User: The target is a ribbon-helix-helix domain-containing protein from Alphaproteobacteria.

Target sequence: MSDGGDARIRKRSVTIGGHRTSVSLEAAFWDELLAIAARRGVSLNALVADIDRERLQGRDLRDATNLSSALRLHVLEALKAPLSR

Starting minibinder: SDTEEIIEYLKELKEQLKEDKIFFFKIIKERIREVEEAGESEEGREKKRKLIKLLKAMKRVYKKKFKKIDEKIEEEEEELEEEEEEEEEEEN

The predicted pose of the binder on its target:
């Protein structure tokens, strides 16, 4: 990463239900999403589509900026400390 | 006026951005605290390192976004001031 890359916004196209969506996130968040997808044995596109499906239960599909927030939350949830009993 | 409407829109956008920042920073800082309280482990140290990296990245992005919004508001406020001065001169 040559240009302060972790904080750089990166735009990626993903296909969800046959519809192309453009998502912008910090490079550091994309890195974590790729790691999550690798651990689950799925593609990045499949992971993003699953997260999008979860966030859109009972909602209209017109707000791509809400997908960026859902992706950030998914990353932060993956970095949660284990719950103790 | 159209200029006044643009200024109001930009201020509203800025407030939404502030709320977005507060929401995520609260979550990230809480996650860091939880990892620290869970004890000393290699997994905990790696999660903390990643959380700090994410926090720093978000800080830089929000700082740039706020700066751009403030610059646009300043430009529109200068335009509005010029419009008001021209209207006053025409009435005199």
């Amino acid at each position: 990463m040559s240009d302060g890359g972790d904080a750089r916004i990166r735009k990626r196209s993903v296909t969800i239900g046959g519809h192309r969506t453009s998502v912008s996130l910090e490079a550091a968040f994309w890195d974590e999403l790729l790691a999550i997808a690798a651990r689950r044995g799925v593609s990045l596109n499949a992971l993003v589509a699953d997260i999008d499906r979860e966030r859109l239960q009972g909602r209209d599909l017109r707000d791509a900026t809400n997908l960026s927030s859902a992706l950030r939350l998914h990353v932060l949830e993956a970095l949660k400390a284990p719950l103790s009993r | 006026s159209d200029t006044e409407e643009i200024i109001e829109y930009l201020k509203e956008l800025k407030e939404q951005l502030k709320e977005d920042k507060i929401f995520f920073f609260k979550i990230i800082k809480e996650r860091i605290r939880e990892v620290e309280e869970a004890g000393e482990s290699e997994e905990g140290r790696e999660k903390k390192r990643k959380l700090i990296k994410l926090l720093k990245a978000m800080k830089r992005v929000y700082k740039k976004k706020f700066k751009k919004i403030d610059e646009k508001i300043e430009e529109e406020e200068e335009e509005l001031e010029e419009e008001e001065e021209e209207e006053e001169e025409e009435e005199n």

Reply: All structures and binding changes here are computed predictions, not measurements.

User: Binder R31 contacts target L76, E77 and K80; K47 and K50 share target L79 and bond to K80 and E32, respectively. Would dropping R31→N/K47→E/K50→R mean missing a better binder?

Reply: No, drop it; predicted binding falls sharply. No reliable pose emerges. Losing the salt bridge to target E77 may contribute, but no mutation is isolated.

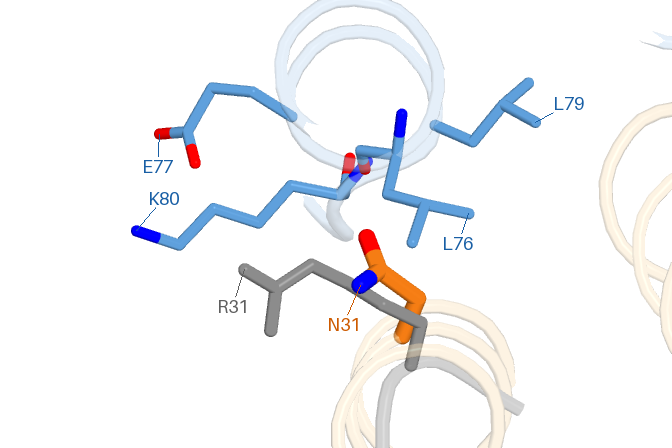
R31→N overlaid on the earlier pose near target L76, E77 and K80, with the old side chain gray, the new orange and target residues blue. Each close-up shows one of several predicted models, with close polar atoms joined by dashes; a bond that most other predictions lack is treated as absent in the text.

User: Binder F24 lies against target S69, R72 and L73, L54 against A28, F29 and E32, and V61 against I9 and E26. Does F24→K/L54→M/V61→I raise, lower or preserve binding?

Reply: It greatly lowers predicted binding, leaving the placement uncertain. Putting a charge where an aromatic ring packs is a plausible cause.

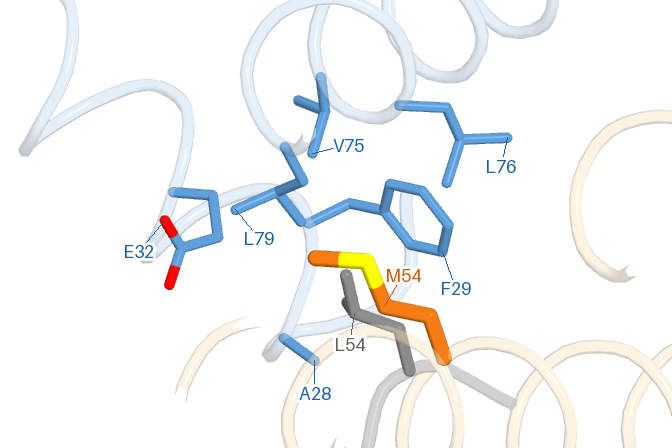
L54→M near target A28, F29 and E32.

User: Binder V61 touches target I9 and E26, while E82 has no steady partner. Any penalty from V61→S/E82→A?

Reply: None; it's a predicted bonus, and this variant becomes the baseline. S61 hydrogen-bonds to target E26, while A82 makes no lasting contact. A small hydroxyl probably suits that acidic neighbor better than valine does, though neither mutation is assessed alone.

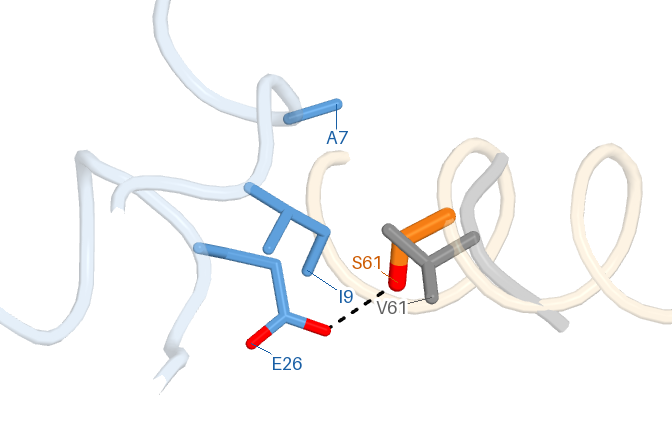
V61→S near target A7, I9 and E26.

User: Binder F24 and L54 cover the patches around target L73 and F29. Is F24→N/L54→D an improvement over the baseline?

Reply: No, it's a large predicted step backward, with no convincing pose. Short polar side chains probably cannot replace this hydrophobic packing, and aspartate may repel target E32.

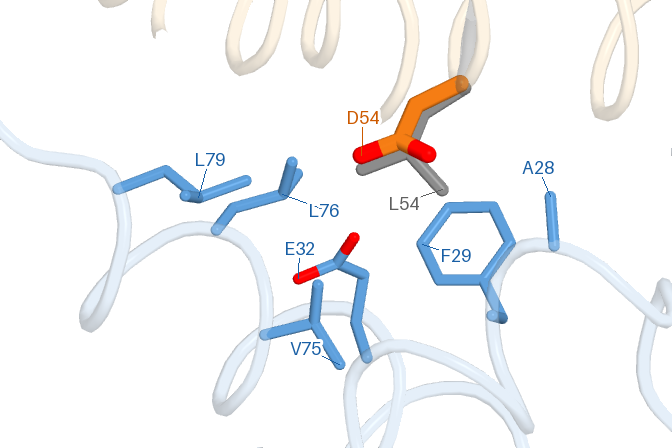
L54→D overlaid on the earlier pose near target A28, F29 and E32.

User: Binder R31 pairs with target E77 and touches K80, K53 pairs with target D6, and K64 has no steady contact. Rate R31→Y/K53→R/K64→F as positive, negative or null for affinity.

Reply: Positive, by prediction, so all three join the baseline. Y31 rests against target L76, E77 and K80 and hydrogen-bonds to E77. R53 touches target A28 and forms salt bridges with both D6 and D31. F64 has no steady partner. The tyrosine's broad face and arginine's wider reach may both help.

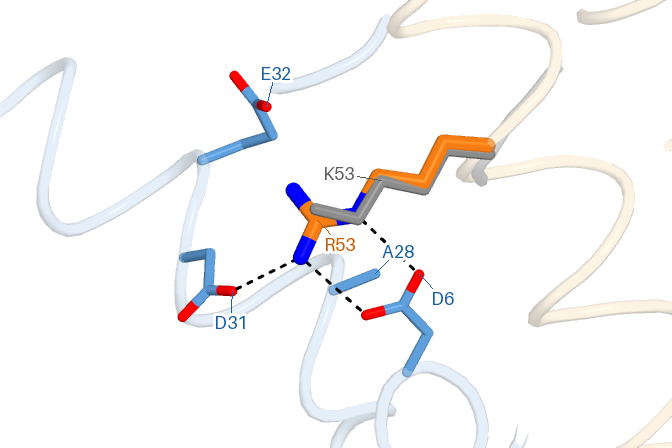
K53→R near target D6, A28 and D31.

User: Binder R53 now bridges those acids, while F24 and L54 cover target L73 and F29. I'm tempted to drop F24→I/R53→K/L54→V. Would I miss a better binder?

Reply: No, expected binding declines steeply, and no trustworthy pose remains. The smaller, β-branched replacements may fit poorly, and lysine may lose the link to target D31.

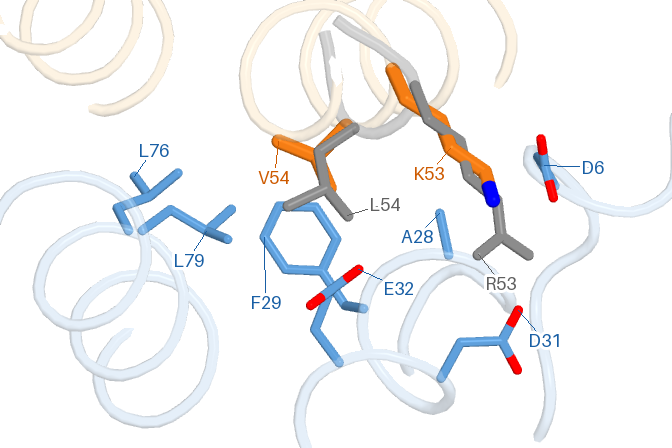
L54→V and R53→K near target D6, F29 and D31.

User: Binder E43 touches target P82, and A57 sits against target D6 and A7. Indicate whether E43→W/A57→V raises, lowers or preserves binding.

Reply: It lowers modelled binding. W43 meets target S84 instead, and V57 adds target E26 and A28, but binder Y31 loses its hydrogen bond. The extra bulk may nudge the binder out of place.

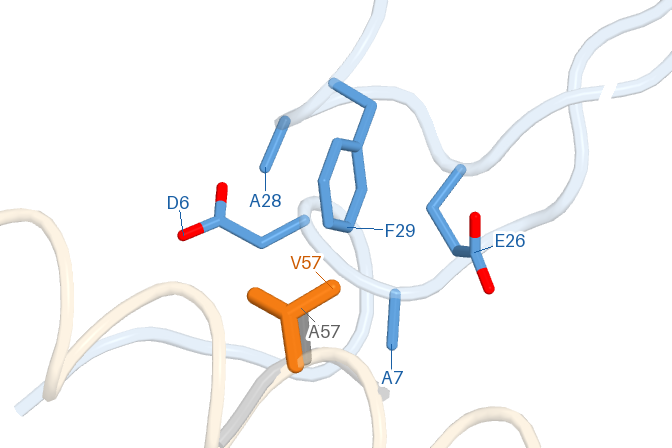
A57→V near target D6, A7, E26 and A28.

User: Binder F24 packs against target S69, R72 and L73, and I28 against L76. Any binding penalty from F24→L/I28→L?

Reply: Yes, a predicted penalty. L28 keeps target L76, but L24 only grazes its patch, and binder F23 loses target L73. Hydrophobicity alone seems insufficient at position 24; the ring's size probably matters.

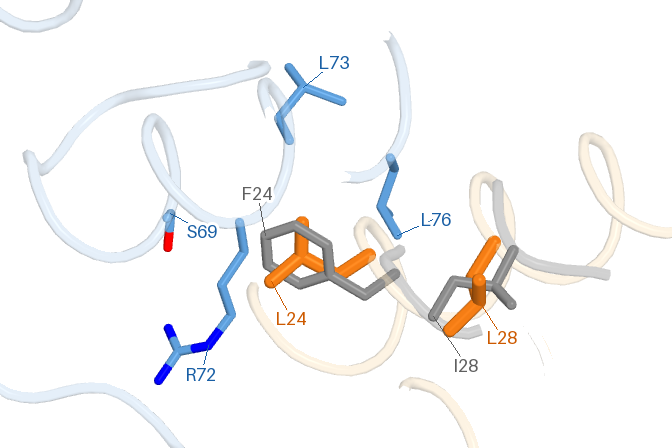
F24→L and I28→L near target S69, R72, L73 and L76.

User: Binder E34 brushes target A81, A57 meets target D6 and A7, and R60 also meets A7. Does E34→I/A57→R/R60→N improve on the baseline?

Reply: No, it's a major computed setback. There is no dependable pose to interpret, though arginine may be too large for alanine's place.

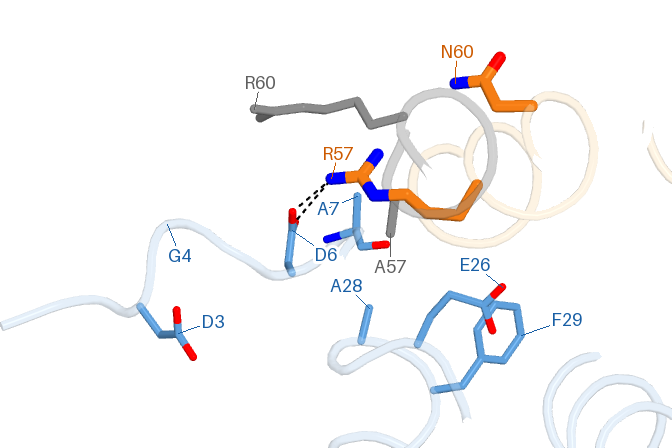
A57→R and R60→N near target D6, A7 and E26.

User: Binder A38 skims target A81 and P82, K47 touches target L79 and bonds to K80's backbone, and K65 meets target I9 near R72. How does A38→G/K47→E/K65→E rate for affinity?

Reply: Negative, in the prediction. G38 loses contact, E47 keeps target L79 but lacks the backbone bond, and E65 scarcely reaches I9. Glutamate cannot donate lysine's hydrogen bond, and these losses may outweigh any relief of repulsion near target R72.

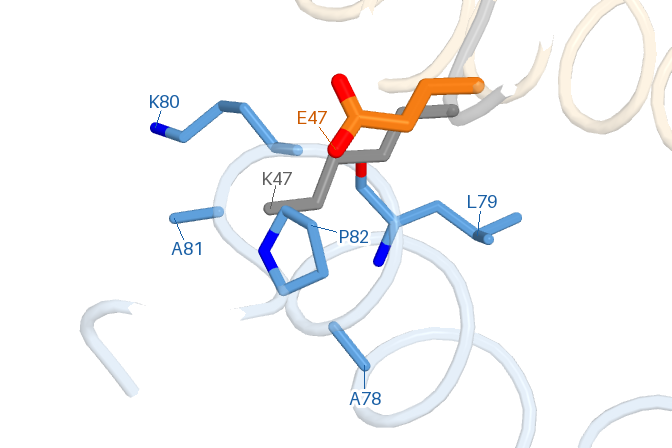
K47→E near target L79, K80 and A81.

User: Binder S41, in a loop, has no steady contact; L54 meets target A28, F29 and E32, and R60 meets A7. Would skipping S41→G/L54→Q/R60→L cost me a better binder?

Reply: No, predicted binding declines. Q54 hydrogen-bonds to the backbone of target A28 and F29, L60 keeps A7, and G41 stays uninvolved. The new bonds may not repay the cost of burying a polar amide.

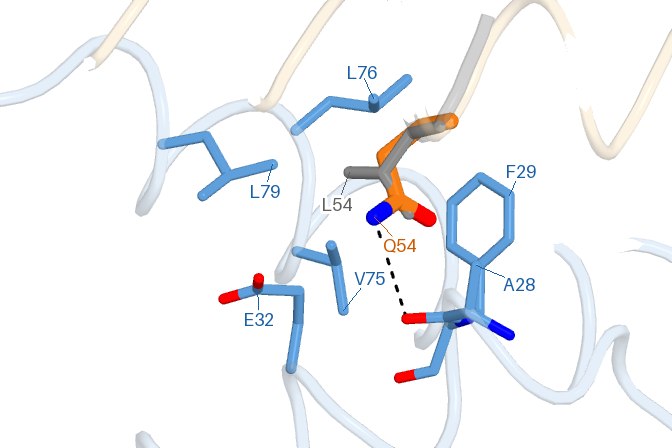
L54→Q near target A28, F29, L76 and L79.

User: Binder E43 rests on target P82, and L54 on the F29 patch. Does E43→L/L54→Y raise, lower or preserve binding?

Reply: It lowers computed binding substantially. L43 loses contact, while Y54 keeps target A28 and F29 and reaches V75 and L76. Binder I27 and V35 lose their packing, so the larger ring may wedge the surfaces apart.

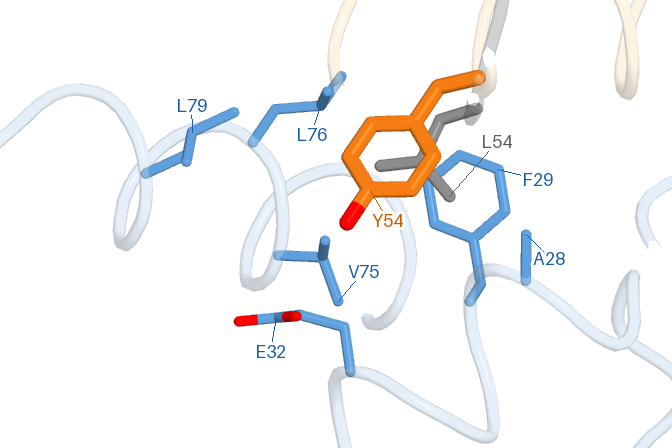
L54→Y near target F29, V75 and L76.

User: Binder F23 contacts target L73, and E34 just reaches target A81. Any penalty from F23→M/E34→R?

Reply: None predicted, and no bonus either, so the baseline stays. M23 has no steady contact, R34 sits near the like-charged target K80, and some contacts around K80 to P82 disappear. The contacts don't explain why this is tolerated.

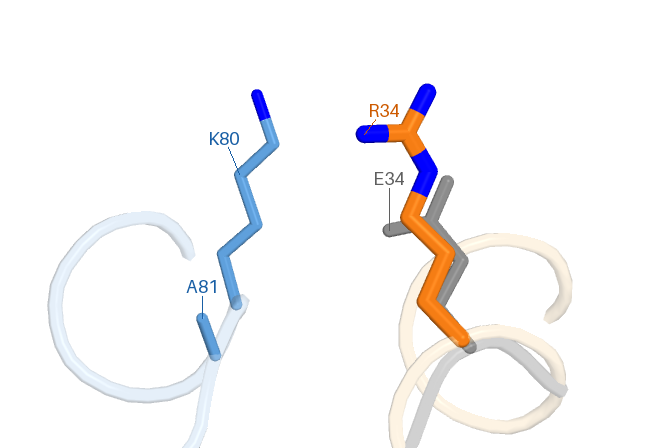
E34→R near target K80 and A81.

User: Binder K50 pairs with target E32 and, like L51, touches L79; A57 meets target D6 and A7. Is K50→H/L51→F/A57→S an improvement?

Reply: No, it's a predicted step backward. H50 hydrogen-bonds to target E32, F51 spreads across target L76, L79 and K80, and S57 bonds to D6's backbone. Losing the E32 salt bridge and binder Y31's hydrogen bond may outweigh these additions.

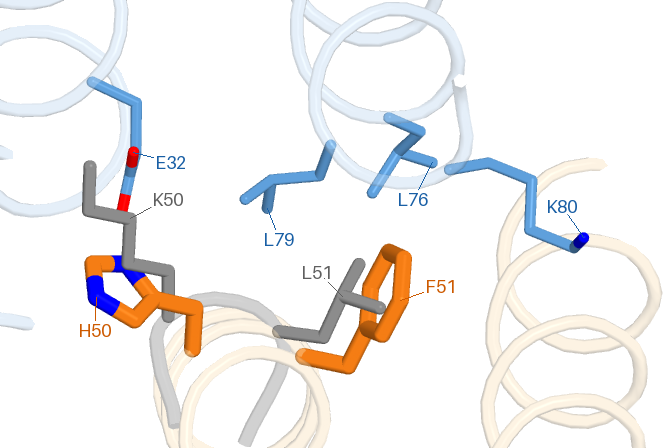
K50→H and L51→F near target E32, L76, L79 and K80.

User: Binder V35 rests on target A81, which E34 grazes, and L51 meets target L79. Rate E34→D/V35→G/L51→Y for affinity.

Reply: Negative, as modelled. Y51 bonds to the backbone of target L76, L79 and K80, but D34 only brushes K80 and G35 loses contact. Glycine may loosen the helix, while tyrosine may crowd its neighbors.

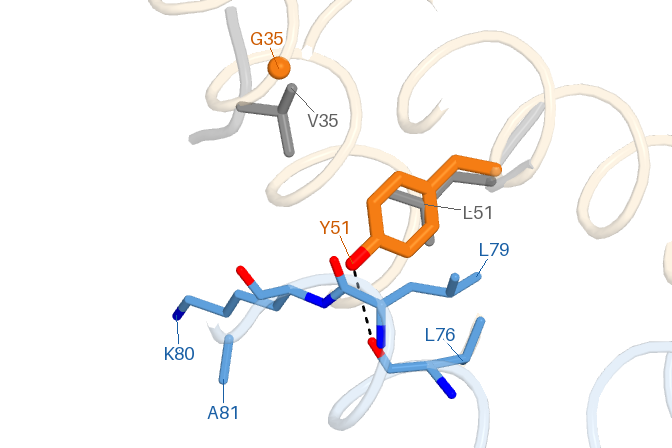
L51→Y and V35→G near target L76, L79, K80 and A81.

User: Binder E43 touches target P82, K47 holds target L79 and K80, and K65 meets target I9. Would dropping E43→Y/K47→W/K65→N mean missing a better binder?

Reply: No, predicted binding is far weaker. Y43 keeps target P82, W47 contacts target L79, K80 and L83, and N65 loses I9. Salt bridges appear elsewhere, but binder I27 and V35 lose packing and Y31 its hydrogen bond, suggesting the bulky rings displace the first helix.

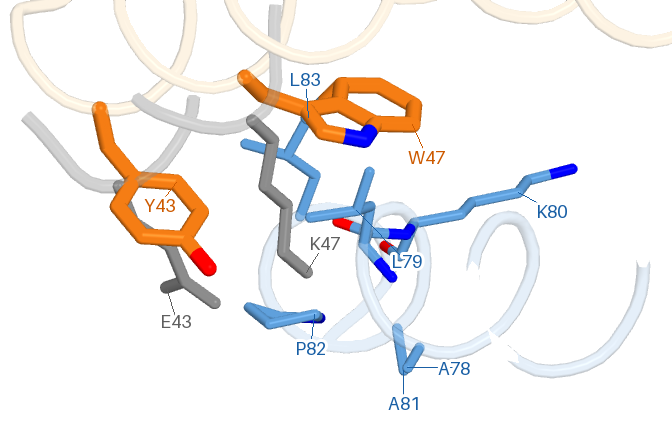
K47→W and E43→Y near target L79, K80, P82 and L83.

User: Which design comes out best?

Reply: The one carrying R31→Y/K53→R/V61→S/K64→F/E82→A, predicted to bind far better than the start, with a confidently modelled interface.

Final sequence: SDTEEIIEYLKELKEQLKEDKIFFFKIIKEYIREVEEAGESEEGREKKRKLIRLLKAMKRSYKFKFKKIDEKIEEEEEELEAEEEEEEEEEN

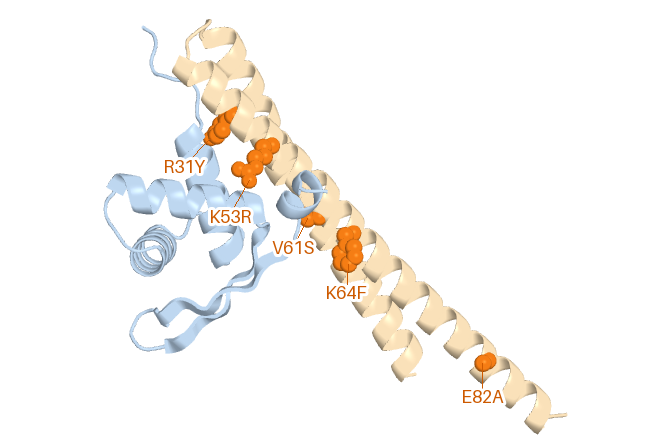
The final complex, with the target pale blue, the binder pale orange and side chains that differ from the start as orange spheres.

User: What does this target want from a binder?

Reply: The predictions favor a closely fitted hydrophobic center: binder F24 against target S69, R72 and L73, I27 and I28 against L76, L51 against L79, and L54 and M58 against F29. Every variant changing F24, L51, L54 or the small A57 fares worse, although always alongside other mutations.

Around that center, they favor partners for the target's acids: tyrosine at binder position 31 for E77, lysine at 50 for E32, arginine at 53 for D6 and D31, and serine at 61 for E26. Lysine at 47 supplies a bond to the target's backbone.

They argue against polar side chains at binder positions 24 and 54, anything larger than alanine at 57, and bulky rings at 43, 47, 51 or 54, where new contacts repeatedly come with the loss of existing ones.